Mutating an antibody Fv against an ABM domain protein

The starting design is an antibody Fv that sits against a largely helical surface and an adjoining strand of its target, an ABM domain-containing protein from Actinomycetes. Every structure and binding effect described here is computed, not measured.

Target sequence: MSYVLRAEWTIGEGHTDTVLKALAELGPLSRREPGNKIYQPYQAPDRPDVIHIFEVYEDESAFQAHIDSDHYQRLVIGTVAPLLVDRQRAVFHTLDL

Starting design: VH: QVQLVESGGGSVQPGRSLRLSCEASGFDFSDYSMHWVRQPPGKGLEWVSSISPDGDVIAYADSVKGRFTISRDNARNSLYLQMNSLRLEDTAFYYCAKEGDEYRYGGLVLDYWGQGTLVTVSS VL: QSVLTQPPSASGTPGQRVTISCSGSSSNVGETWVYWYQQLPGTAPKLLIYRNNERPSGVPDRFSGSRSGTSASLAISGLRSEDEADYYCAASDIDKLIPVVFGTGTKVTVL

In silico complex, binder last:
Amino acid sequence: MSYVLRAEWTIGEGHTDTVLKALAELGPLSRREPGNKIYQPYQAPDRPDVIHIFEVYEDESAFQAHIDSDHYQRLVIGTVAPLLVDRQRAVFHTLDL
Amino acid sequence: QVQLVESGGGSVQPGRSLRLSCEASGFDFSDYSMHWVRQPPGKGLEWVSSISPDGDVIAYADSVKGRFTISRDNARNSLYLQMNSLRLEDTAFYYCAKEGDEYRYGGLVLDYWGQGTLVTVSS
Amino acid sequence: QSVLTQPPSASGTPGQRVTISCSGSSSNVGETWVYWYQQLPGTAPKLLIYRNNERPSGVPDRFSGSRSGTSASLAISGLRSEDEADYYCAASDIDKLIPVVFGTGTKVTVL
Repeated sequence: MSYVLRAEWTIGEGHTDTVLKALAELGPLSRREPGNKIYQPYQAPDRPDVIHIFEVYEDESAFQAHIDSDHYQRLVIGTVAPLLVDRQRAVFHTLDL
Repeated sequence: QVQLVESGGGSVQPGRSLRLSCEASGFDFSDYSMHWVRQPPGKGLEWVSSISPDGDVIAYADSVKGRFTISRDNARNSLYLQMNSLRLEDTAFYYCAKEGDEYRYGGLVLDYWGQGTLVTVSS
Repeated sequence: QSVLTQPPSASGTPGQRVTISCSGSSSNVGETWVYWYQQLPGTAPKLLIYRNNERPSGVPDRFSGSRSGTSASLAISGLRSEDEADYYCAASDIDKLIPVVFGTGTKVTVL
């Protein structure tokens, strides 16, 4: 059973390119975490100001290591969060089928 | 040496206005977000407002929204707080604070503070 | 206004260890690193601890921090009279999008 996050960031006017630049650094760093299985940002073509992130971790402690990381705190908390007008996140578990 | 020097505090009646200034030196002012934090005498710290390096991202605490306006002049290394419609509960020391370098601190931190300027609102 | 909860006071004798708790929520202490500020009497706050447990230059190693779940703690080992001050934890709140949420503050007294 893996730990799944679905995140949604709604970006304030004029800041999408800055957030995408932060994600270009954050993505590879997150995928190098020992407990990360997937870290994939995506967007709808007609809603570039809304970024979705599909994330899969080995377990909850691997996700805690992600949010405790230097790159999460610097890039998400320090760079991205001030540029958002809304943030949603939900937790799921994989089904072993 | 990083220095932040606030000025413009004083005593005013409710409903009046004051403009606070903060003069910065010892760092590249235009590279950093800046903050105002207040502290009523004998009480705790309360975040008031922030402004991004280029001035295009601004945030306010709910308690001051619509009454206070933060601004900056990067050519003069100056941060400002225009305080309108002042209330008794706005009485506090007002600190100017510098946001720290993300690479050094890993997140949002106020690494240098001024000594504060006192605003007293009384009738 | 969002706030992190701290005990209003803590005390010790010189040489003792004093701990100060900081209680938040999943969207602040639980998700963002915790910072600590020291405010000596009559002075402005100064940064004491960053990234939960790191010290800026000039802060003695007898100050240490920790974070677990939605709580954080500051420890002062080898308590000295010059440590008598107010101490504030701080974090961001990423759900409410608040850049800085301070704790209620703890007055440390050296007996």

Antibody residues are marked HC for heavy chain or LC for light chain, and unmarked residues belong to the target. Numbering runs sequentially along each chain.

In CDR-L1, LC E31 pairs with R87 and R89, while LC W33 lies along D68, S69, D70 and Q73. CDR-L3 meets the hydrophobic residues I77, A81, L84 and V85. The heavy chain reaches R74, G78 and T79 through CDR-H3, and H15 through CDR-H2. Each round mutates the best design so far, called the template, and is judged against it.

Round 1 makes LC I94→D in CDR-L3, where the isoleucine rests against I77, A81 and R87. Predicted affinity declines steeply from the template. The aspartate cannot be placed with confidence, but a charge is probably costly beside the nonpolar I77 and A81, even with an arginine nearby.

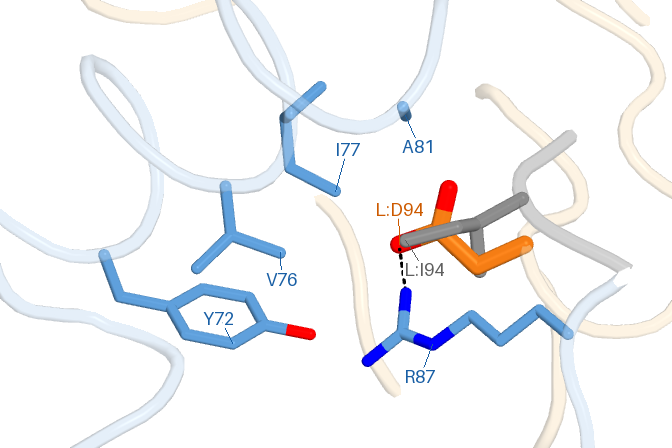
LC I94→D, with the old side chain in gray, the new one in orange, and target residues Y72, V76, I77, A81 and R87 in blue. Throughout, dashed lines are the polar contacts of just the one model drawn; only those that persist from model to model count as bonds in the text.

Round 2 tries LC E31→Q. Besides its salt bridges, the glutamate touches I67 and hydrogen-bonds to Y72. The prediction is a worse binder. Glutamine hydrogen-bonds to Y72 and R87, but the salt bridges disappear, as does the contact of HC V57 with H15. The neutral amide seems to offer too little in exchange for the charge.

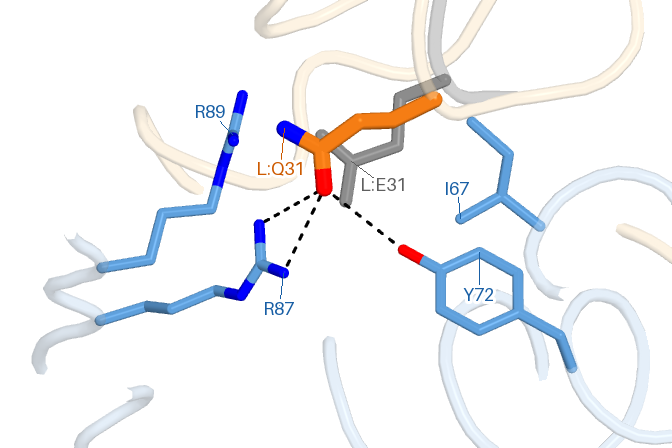
LC E31→Q among I67, Y72, R87 and R89.

Round 3 combines HC Y103→H in CDR-H3 with LC G30→N in CDR-L1. The tyrosine leans on R74, and the glycine grazes Q64 and I67. This variant is expected to bind about as well as the template. The asparagine gains a hydrogen bond to Q64, while the histidine hardly reaches R74 and HC V57 leaves H15. These effects may cancel, or each may be small.

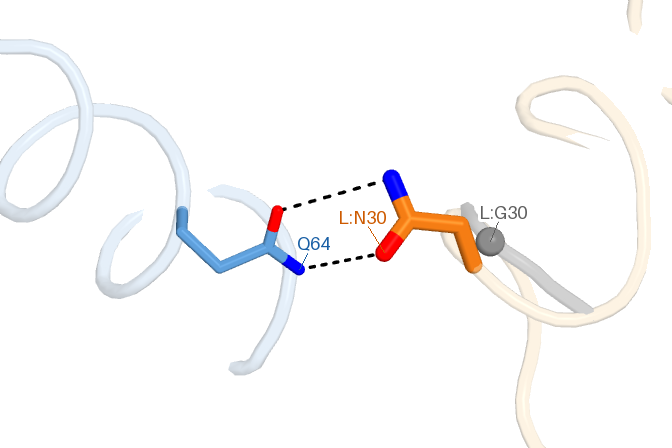
LC G30→N beside Q64.

Round 4 introduces HC V57→F in CDR-H2, where valine contacts H15. Relative to the template, modelled binding deteriorates. Phenylalanine keeps H15 and also reaches P82 and L83, so the contacts do not explain the loss. Touching more of the target is no guarantee of a better fit.

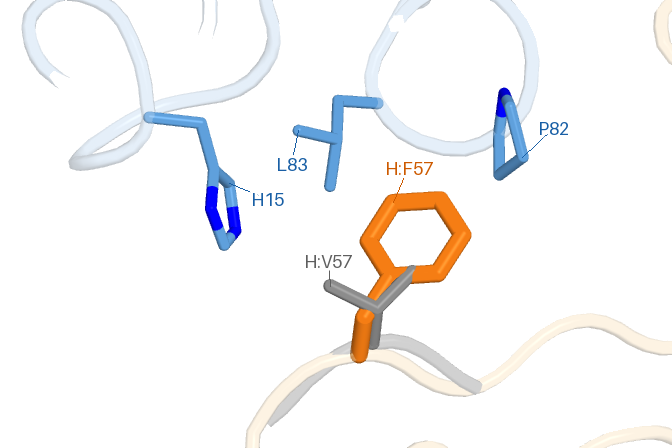
HC V57→F with H15, P82 and L83.

Round 5 makes LC E31→Y, replacing the glutamate that bonds to Y72, R87 and R89. Computed affinity falls below that of the template. No reliable arrangement emerges for the tyrosine, which presumably gives up the salt bridges without fitting well enough to repay them.

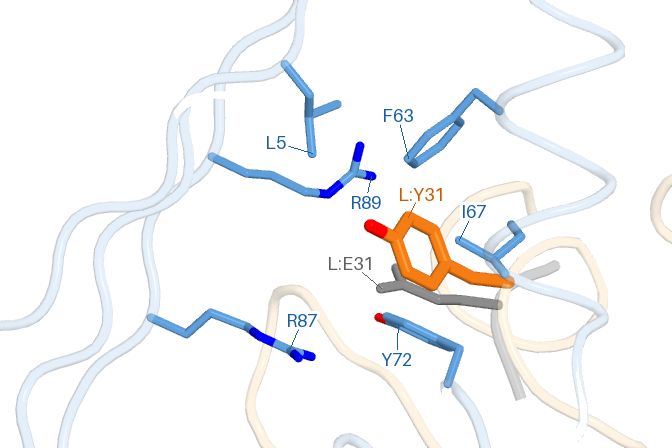
LC E31→Y near F63, I67, Y72, R87 and R89.

In round 6, HC Y103→F removes the hydroxyl from the ring that lies against R74. The result is essentially no change in predicted binding. Phenylalanine still meets R74, although HC V57 loses H15. The hydroxyl appears dispensable.

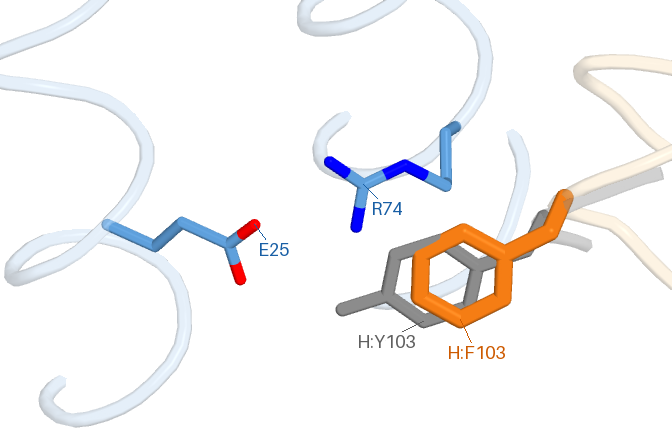
HC Y103→F with E25 and R74.

Round 7 tests HC G107→T at a CDR-H3 glycine that only brushes Q73 and R74. As a variant of the template, it is modelled as a similarly effective binder. Threonine settles against R74 and G78, but the hydrogen bonds from HC E102 to T79 and from HC G106 to R74 are lost, along with the HC V57 contact at H15. The new packing may simply offset these losses.

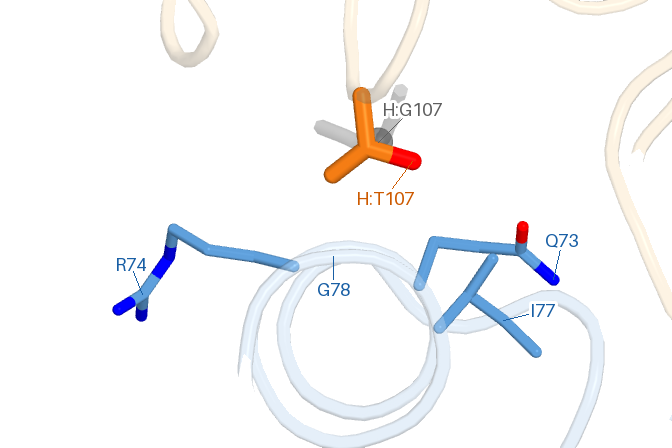
HC G107→T beside Q73, R74, I77 and G78.

Round 8 makes LC R51→N in CDR-L2, where the arginine forms a salt bridge with D70. Relative to the template, predicted binding stays about level. Asparagine finds no lasting contact, and HC Y103 comes away from R74. The salt bridge apparently contributes little, as is common when water competes for both charges.

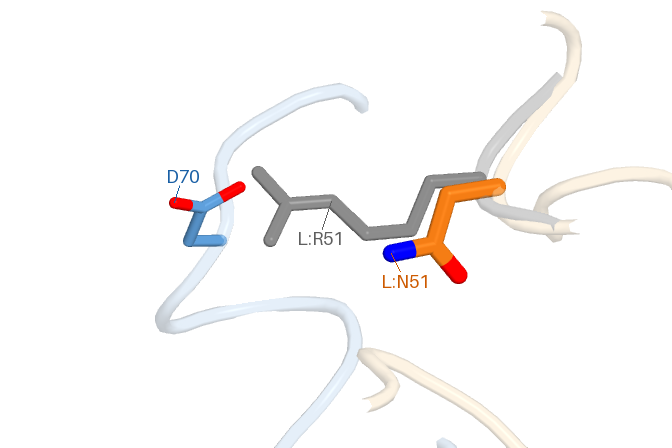
LC R51→N and the target's D70.

Round 9 introduces HC G106→L at a CDR-H3 glycine whose backbone hydrogen-bonds to that of R74. Computed affinity shows no real departure from the template. Leucine lies against D70 and R74, but the backbone bond goes, and LC W33 loses its hold on D68 and S69. This looks like another even trade.

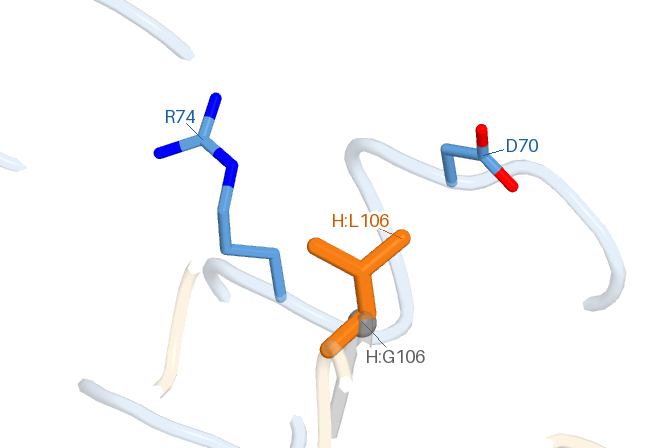
HC G106→L with D70 and R74.

In round 10, HC Y103→M replaces the ring against R74 with a flexible side chain. The prediction is no appreciable change in binding. Methionine maintains the contact with R74, suggesting that an aromatic ring is unnecessary here. The starting design is still the template.

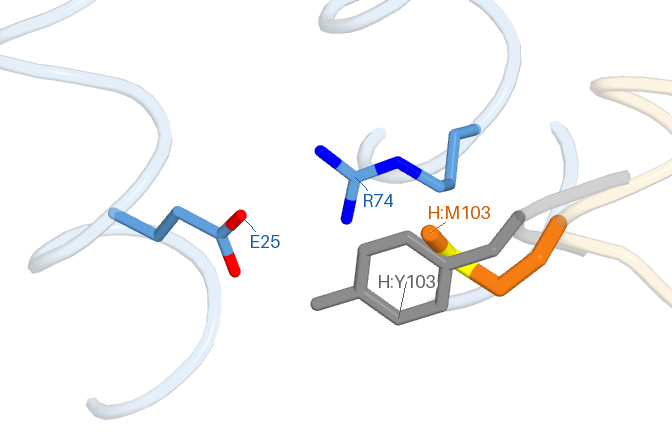
HC Y103→M with E25 and R74.

Round 11 tries LC I94→F at the isoleucine that touches I77, A81 and R87. This variant is predicted to bind more strongly than the template. Phenylalanine retains those neighbors and adds V76 and L84. Taken with the aspartate result, this suggests a hydrophobic patch that a larger nonpolar side chain covers more fully. LC F94 joins the template.

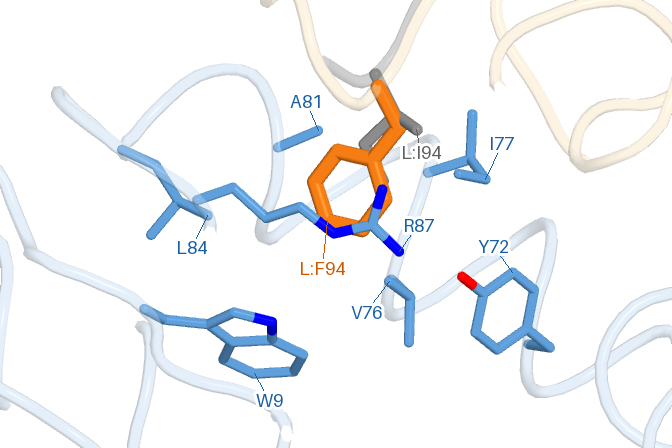
LC I94→F among V76, I77, A81, L84 and R87.

Round 12 makes HC Y103→R, replacing the tyrosine that meets R74 in the starting design. Relative to the template, modelled binding persists nearly unchanged, and the mutation is not kept. The arginine makes no consistent contact with the target, so this position probably supplies little binding energy.

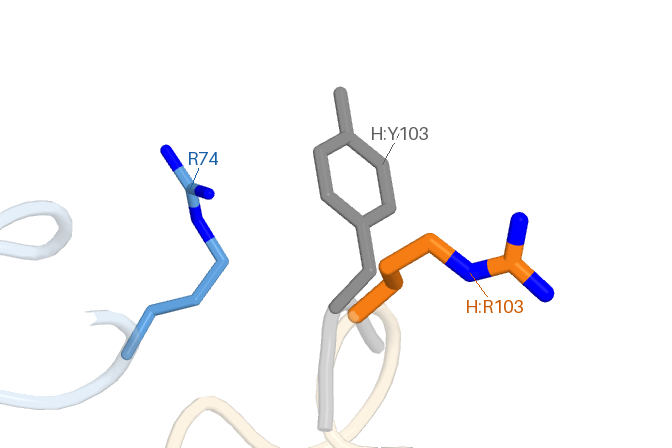
HC Y103→R and the target's R74.

Round 13 tests LC E31→W. In the template, the glutamate pairs with R87 and R89 and hydrogen-bonds to Y72 and, through its backbone, to Q73. Predicted affinity improves, and LC W31 is carried forward. The hydrogen bonds to Y72 and Q73 remain, while the indole spreads across F63, I67, Y72, R87 and R89. LC D95 also gains a salt bridge with R89. Broad packing and this replacement pairing plausibly repay the lost charge, which glutamine and tyrosine do not manage on the earlier template.

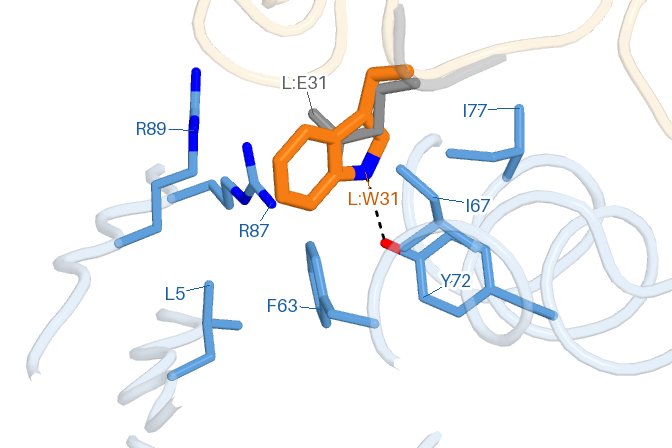
LC E31→W among F63, I67, Y72, R87 and R89.

Round 14 introduces HC E102→Y in CDR-H3, where the glutamate hydrogen-bonds to T79. The prediction is a far worse binder. Tyrosine also bonds to T79 and adds packing against R74, so the contacts leave this large loss unexplained. The loop may accommodate a rigid, bulky ring poorly.

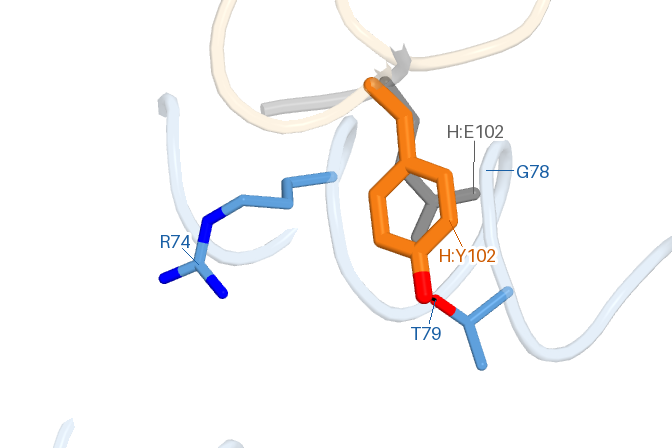
HC E102→Y with R74, G78 and T79.

Round 15 makes LC S92→P at a CDR-L3 serine that scarcely reaches I77. As a variant of the template, it is computed to be a weaker binder. Proline does rest against I77, but it also restricts the backbone and removes an amide hydrogen, which may disturb the loop carrying LC F94.

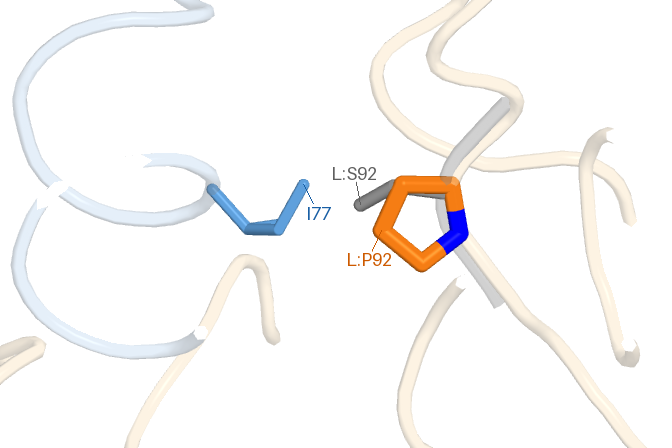
LC S92→P beside I77.

Round 16 pairs LC W31→E with LC L97→R. The tryptophan covers F63, I67, Y72, R87 and R89, and the CDR-L3 leucine lies along L84, V85 and D86. Relative to the template, predicted binding deteriorates sharply. Glutamate recovers its salt bridges but gives up F63 and I67. The arginine holds only V85, touching it and hydrogen-bonding to its backbone. LC D95 also loses R89, and HC V57 loses H15. Round 13 implies that the reversion explains part of the decline, and lost leucine packing may add to it.

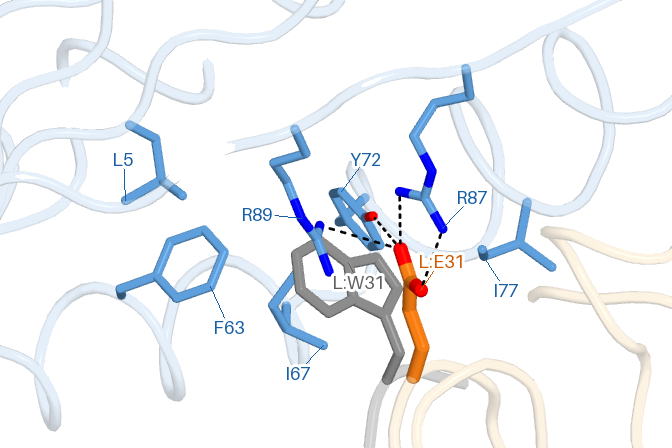
LC W31→E among F63, I67, Y72, R87 and R89.

Round 17 combines HC E102→L and HC L108→Q in CDR-H3. The glutamate hydrogen-bonds to T79, whereas HC L108 has no stable partner on the target. Computed affinity improves over the template, and both mutations are kept. HC L102 trades the T79 bond for packing against G78, and HC Q108 hydrogen-bonds to the backbone of I77. Leucine may fit beside the small glycine better than tyrosine does, and glutamine may satisfy an available backbone group, but neither mutation can be credited alone.

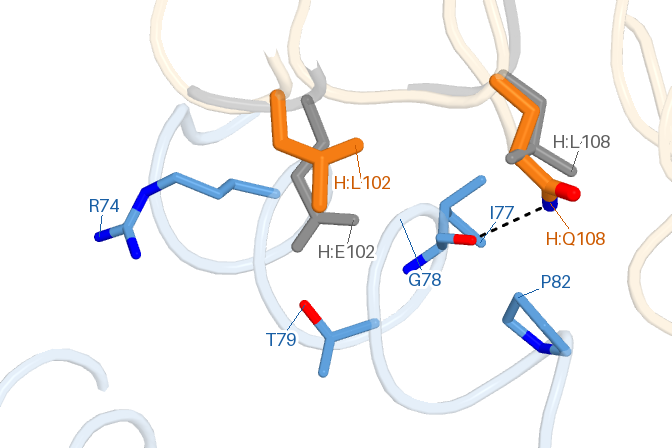
HC E102→L and HC L108→Q with R74, I77, G78, T79 and P82.

The best design therefore carries LC I94→F, LC E31→W, HC E102→L and HC L108→Q. It is predicted to bind far better than the starting design, and its interface is modelled with confidence.

Final design: VH: QVQLVESGGGSVQPGRSLRLSCEASGFDFSDYSMHWVRQPPGKGLEWVSSISPDGDVIAYADSVKGRFTISRDNARNSLYLQMNSLRLEDTAFYYCAKEGDLYRYGGQVLDYWGQGTLVTVSS VL: QSVLTQPPSASGTPGQRVTISCSGSSSNVGWTWVYWYQQLPGTAPKLLIYRNNERPSGVPDRFSGSRSGTSASLAISGLRSEDEADYYCAASDFDKLIPVVFGTGTKVTVL

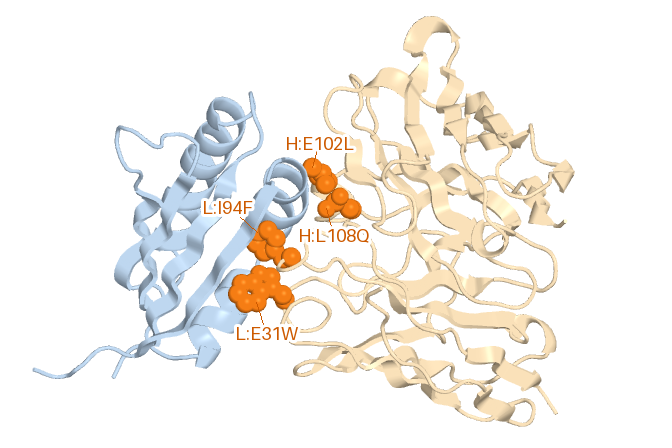
The final complex, with the target in pale blue, the binder in pale orange, and side chains that differ from the start as orange spheres.

For this target, the predictions favor large, well-fitted aromatic side chains on the light chain. LC F94 covers the hydrophobic patch of V76, I77, A81 and L84, while LC W31 spans F63, I67, R87 and R89 and hydrogen-bonds to Y72. Around them, the favored design retains LC W33 along D68 to D70, an acidic LC D95 facing R87 and R89, and a nonpolar LC L97 beside L84 and V85. On the heavy chain, the predictions favor HC L102 and HC Q108 together, placing an aliphatic group at G78 and an amide at the backbone of I77.

HC Y103 tolerates varied replacements, and the mutations tried at HC G106, HC G107 and LC R51 make little computed difference. The predictions disfavor aspartate at LC 94, glutamine or tyrosine at LC 31, proline at LC 92, and probably arginine at LC 97. They also disfavor phenylalanine at HC 57 and tyrosine at HC 102, so aromatic bulk appears useful only where the particular ring suits the surface beneath it.